User: The target is acyl carrier protein, with this sequence: MSGQLAELNLEELREVVAKVLDIEAEELTDDADFVDDLEVDSLMALEVVVVLEKKYGVKIPESELKEFTCLSRAYELLQAKVQAR
The starting minibinder is: SKEELRRTRLRLRAIMRQAAGSPHFPDLERFFRNFANFENGLISREEFEELKRNFIGFLRSGKIPPKIARELIEALN

Advisor: All structures and binding outcomes here are computed predictions, and none is a measurement.

User: Binder R13, in helix 1, lies against target L43 and M44 and forms a salt bridge with E47. What is the predicted impact of R13Y on binding strength?

Advisor: Predicted binding strength drops sharply, and no reliable pose emerges. Tyrosine has no positive charge to offer target E47, which probably matters.

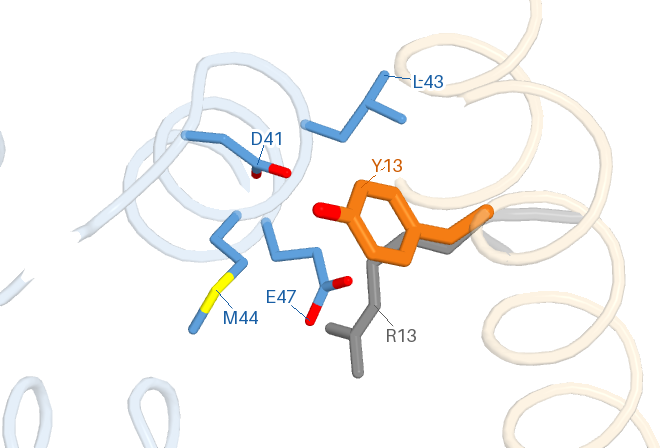
R13Y (old side chain gray, new one orange) is overlaid on the earlier pose, with target D41, L43, M44 and E47 in blue. Throughout, dashed lines are the polar contacts of just the one model drawn; the text follows the consensus of the predictions, so the two can differ.

User: Binder M16, also in helix 1, only grazes target L43. Can M16F be regarded as beneficial?

Advisor: No, it is predicted to be highly detrimental, leaving the binder's placement uncertain. A rigid aromatic ring may be too bulky beside target L43.

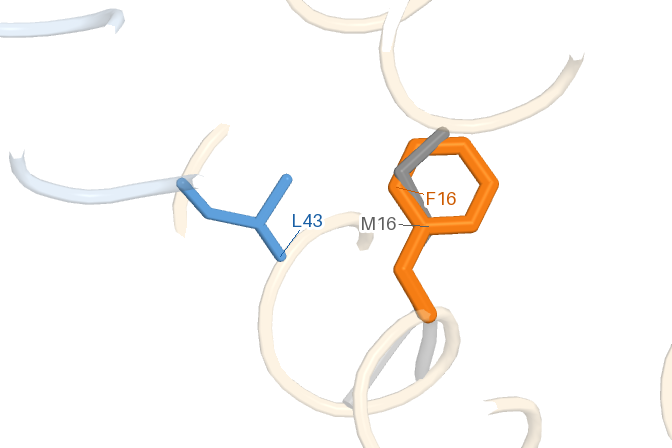
M16F is shown with target L43.

User: Does M16I, at that same light contact, give a tighter or looser predicted binder?

Advisor: Tighter, by prediction. I16 rests properly against target L43, although binder F25 loses its contact with L43 and binder E29 its packing with L46. A compact, branched hydrophobic group seems to suit this spot. This design becomes the current lead.

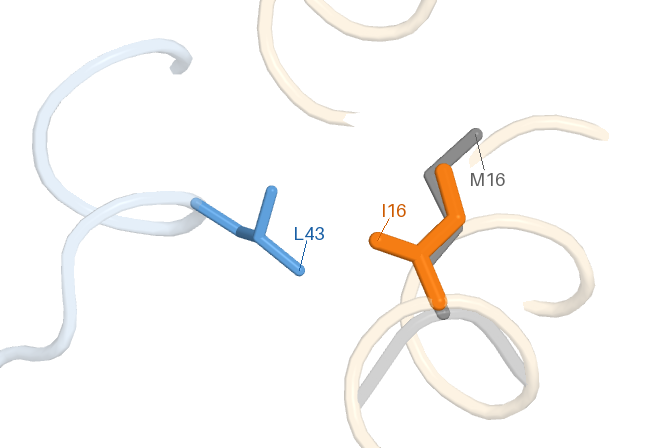
M16I is shown beside target L43.

User: Binder I16 now sits against target L43. What is the binding consequence of I16T?

Advisor: Predicted binding is reduced. T16 still meets target L43, but the smaller, more polar side chain is probably a poorer partner for leucine. I16 stays.

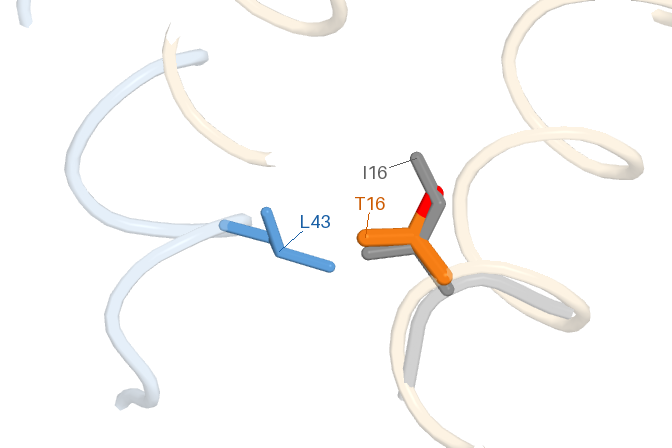
I16T appears next to target L43.

User: In the current lead, binder R13 touches target L43 and E47, with a salt bridge to the latter. Does R13D improve or worsen binding?

Advisor: It worsens predicted binding greatly, with no dependable pose. Aspartate likely turns an attraction to target E47 into repulsion.

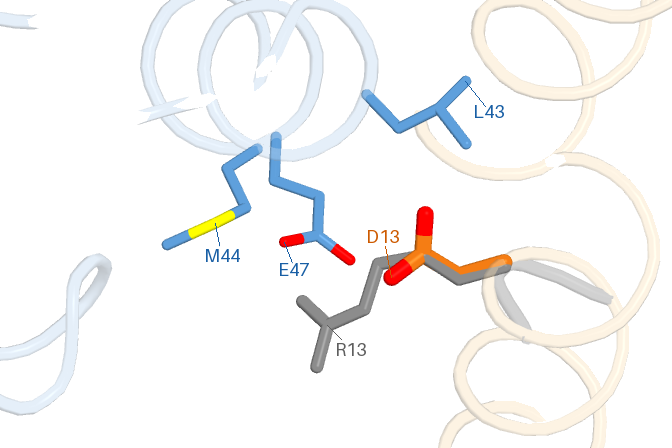
R13D is overlaid on the earlier pose near target L43, M44 and E47.

User: Binder R17, in helix 1, forms a salt bridge with target D41. How does R17Y look?

Advisor: Very poor: predicted binding deteriorates badly, and the complex cannot be modelled with confidence. Losing the charge that pairs with target D41 is the likely cause.

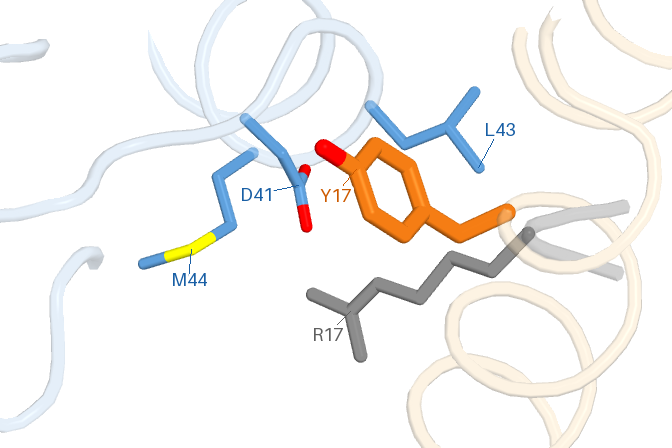
R17Y is shown with target D41, L43 and M44.

User: Returning to binder R13 and its contacts with target L43 and E47, what impact does R13V have?

Advisor: Predicted binding strength falls steeply. V13 keeps the contact with target L43 but not the salt bridge. Elsewhere, binder R9 stops packing against target E47, binder R30 loses a salt bridge with target E62, and binder N40 leaves target V50. Hydrophobic contact alone seems insufficient at this position.

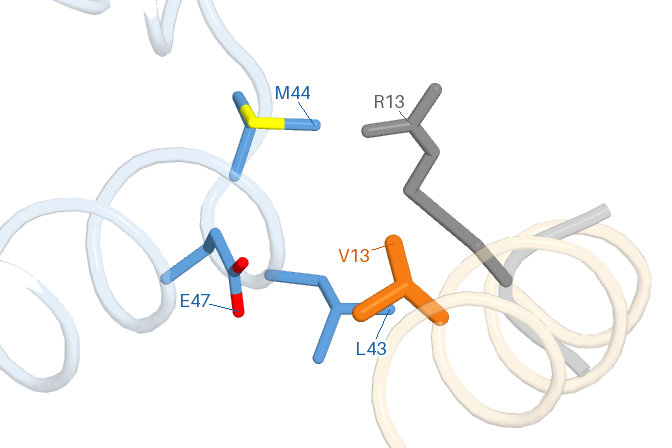
R13V appears with target L43, M44 and E47.

User: Binder K2, early in helix 1, lies near the like charge of target K54. Is K2R beneficial?

Advisor: No, it is predicted to be inconsequential. R2 puts a positive charge near the same lysine, so presumably little changes. The current lead keeps K2.

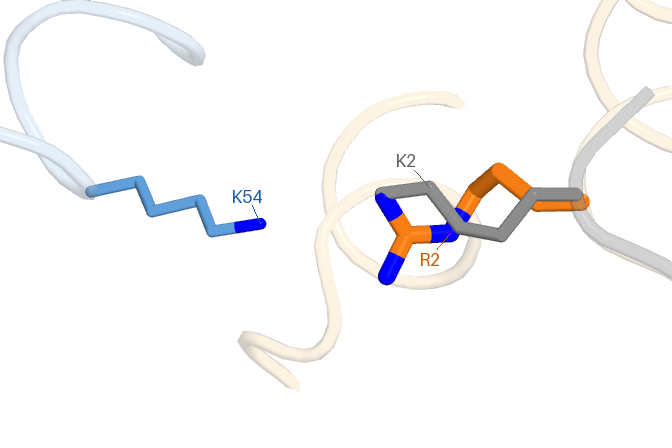
K2R is shown near target K54.

User: Binder L42, in a loop, leans on target K54. Is the L42I variant tighter or looser?

Advisor: Neither; predicted affinity about matches the current lead. I42 still leans on target K54, while binder N40 loses its packing there and binder K2 is no longer close. Either hydrophobic residue can apparently cover the lysine's carbon chain. L42 is retained.

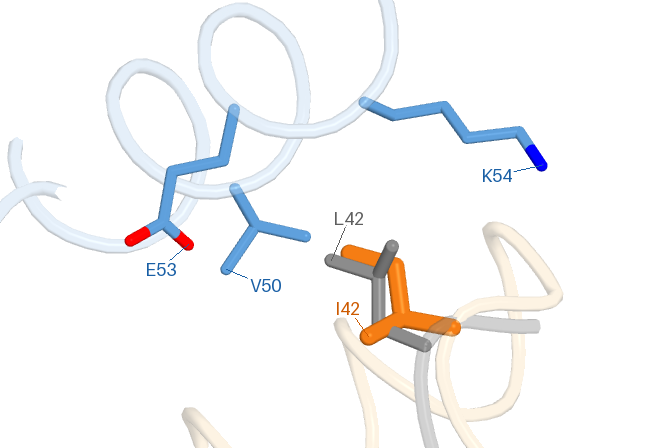
L42I is shown with target V50, E53 and K54.

User: Binder E29, in helix 2, hydrogen-bonds to target S42. What is the consequence of E29L?

Advisor: Predicted binding is essentially unaltered. L29 gives up the hydrogen bond but nestles against target S42, L43 and L46, and binder R17 gains contact with target L43. The added packing may offset the lost bond. E29 remains.

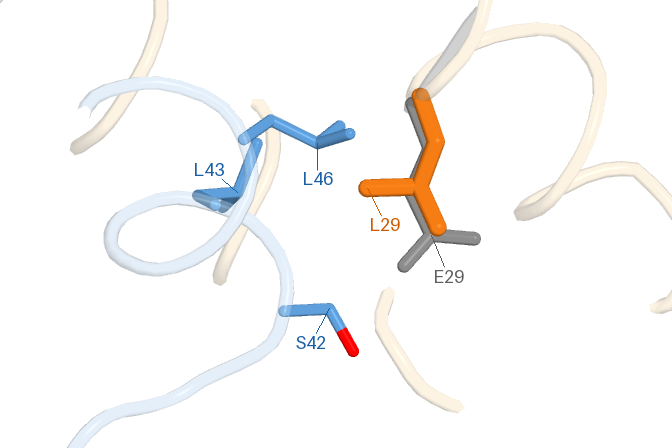
E29L appears beside target S42, L43 and L46.

User: Does L42D, replacing the binder leucine that rests on target K54, improve or worsen binding?

Advisor: It worsens it considerably in the prediction. D42 hardly reaches target K54, and binder K2 is no longer near that lysine. Opposite charges might look attractive, but no salt bridge forms. With isoleucine tolerated, this position seems to need hydrophobic bulk.

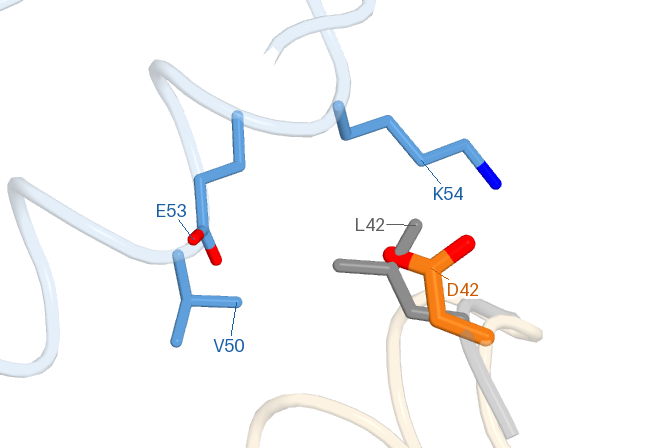
L42D is shown with target V50, E53 and K54.

User: Binder A36, in helix 2, contacts target V50. How does A36P look?

Advisor: Predicted binding deteriorates severely, and no credible pose is found. Proline lacks the backbone NH that a helix relies on, so it probably distorts helix 2, which carries much of the interface.

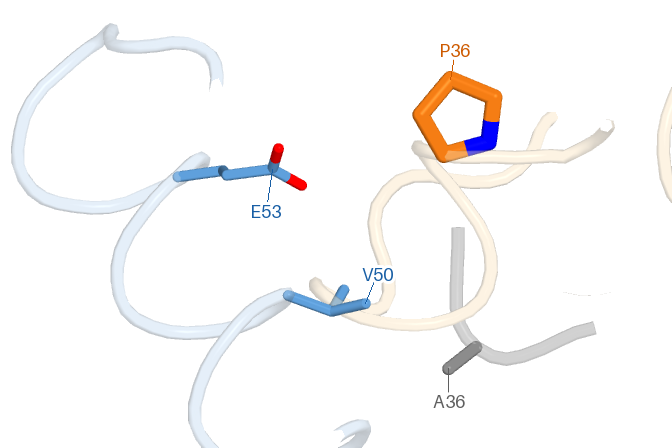
A36P is overlaid on the earlier pose near target V50 and E53.

User: What is the impact of R13L on the binder position that touches target L43 and pairs with E47?

Advisor: Predicted binding strength decreases greatly, without a trustworthy pose. Tyrosine, aspartate, valine and leucine all fare badly here, and none can form the salt bridge to target E47, which suggests that the charge is needed.

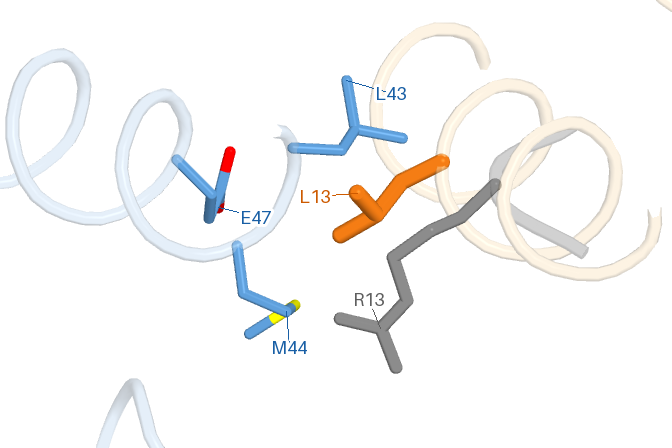
R13L is shown with target L43, M44 and E47.

User: Binder N40, in helix 2, sits against target V50 and K54. Can N40D be considered beneficial?

Advisor: No, it is predicted to be strongly detrimental, and the binding mode becomes uncertain. The shape hardly changes, so the cost may come from placing a charge against hydrophobic target V50, even with K54 nearby.

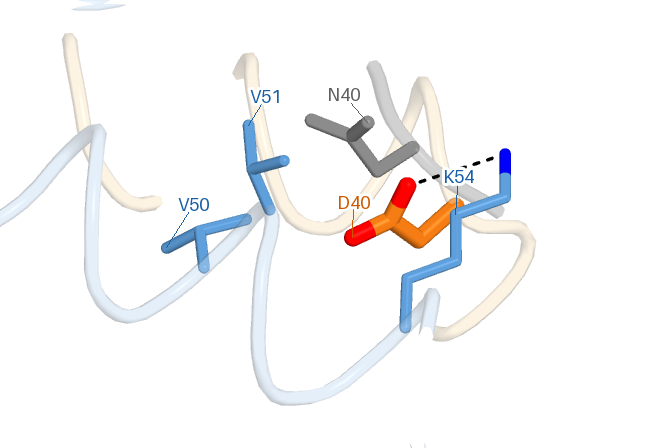
N40D appears with target V50, V51 and K54.

User: Binder E29 has its hydrogen bond to target S42. Does E29W give a tighter or looser binder?

Advisor: Much looser, according to the prediction, which settles on no clear pose. Leucine also drops that bond and is tolerated, so tryptophan's size is the likelier problem.

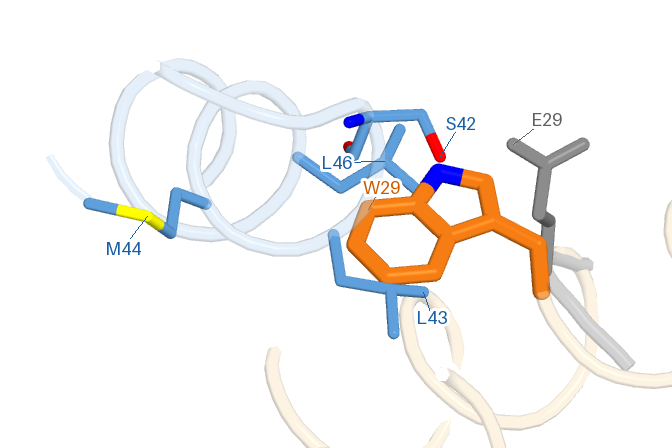
E29W is overlaid on the earlier pose among target S42, L43, M44 and L46.

User: Binder F25, in helix 2, just brushes target S42 in the current lead. What is the consequence of F25S?

Advisor: Predicted binding is greatly reduced, with no convincing placement. So slight a contact does not explain this; the ring may instead support the binder's own fold.

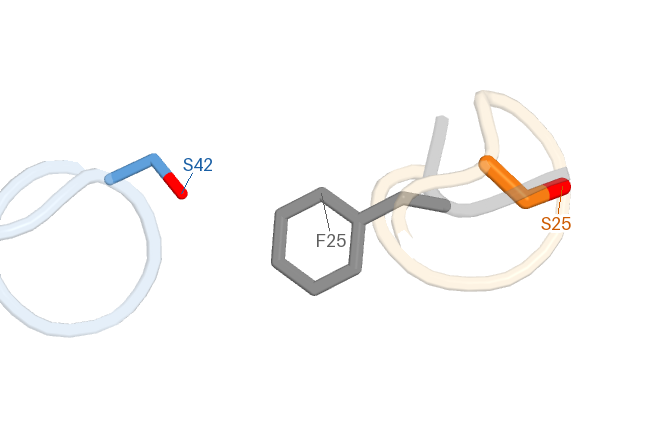
F25S is overlaid on the earlier pose near target S42.

User: Does A36L, at the binder alanine touching target V50, improve or worsen binding?

Advisor: It improves predicted binding. L36 keeps the contact with target V50 and also reaches L46 and E47, while binder K2 is no longer near target K54. Leucine probably fills space that alanine leaves open and, unlike proline, suits a helix. This design becomes the current lead.

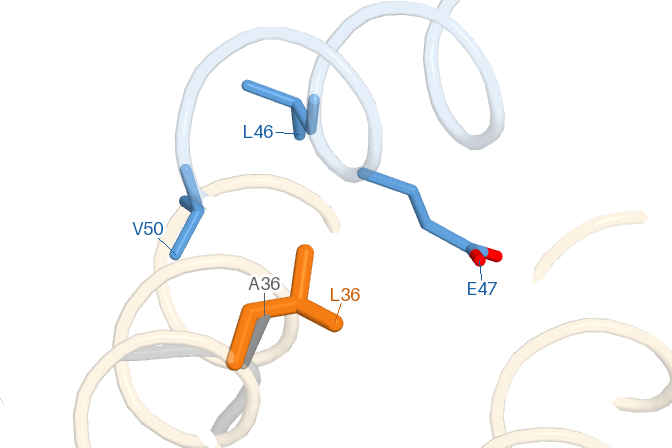
A36L is shown with target L46, E47 and V50.

User: Which design is best overall?

Advisor: M16I+A36L, which has a confidently modelled interface and is predicted to bind far better than the starting design. Its sequence is: SKEELRRTRLRLRAIIRQAAGSPHFPDLERFFRNFLNFENGLISREEFEELKRNFIGFLRSGKIPPKIARELIEALN

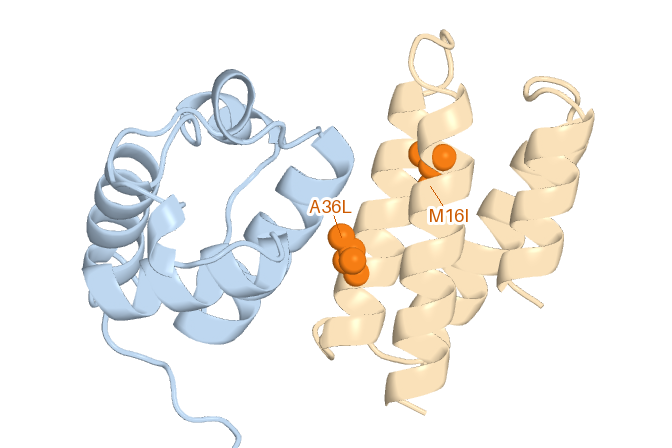
The whole final complex is shown with the target pale blue, the binder pale orange and the mutated side chains, I16 and L36, as orange spheres.

User: What does this target want from a binder?

Advisor: The predictions favor hydrophobic packing along the target helix bearing L43, L46 and V50, supported by positive charges facing its acidic residues. Binder I16 meets target L43, binder F32 covers target L43, L46 and E47, and binder L36 spans target L46, E47 and V50. Medium-sized aliphatic side chains do best among those tried at binder positions 16 and 36.

Arginine is favored at binder 13, for target E47, and at binder 17, for target D41. Binder R9 also pairs with target E47, and binder R33 pairs with target E53 and hydrogen-bonds to the backbone of I60, though R9, F32 and R33 are untested by mutation.

Near target K54, the predictions favor a neutral asparagine at binder 40 and leucine or isoleucine at binder 42. Binder 29 accepts glutamate or leucine, binder 2 accepts lysine or arginine, and binder F25 is best kept.

They disfavor removing the charge at binder 13 or 17, large aromatics at 16 or 29, polar threonine at 16, aspartate at 40 or 42, and proline at 36 in helix 2.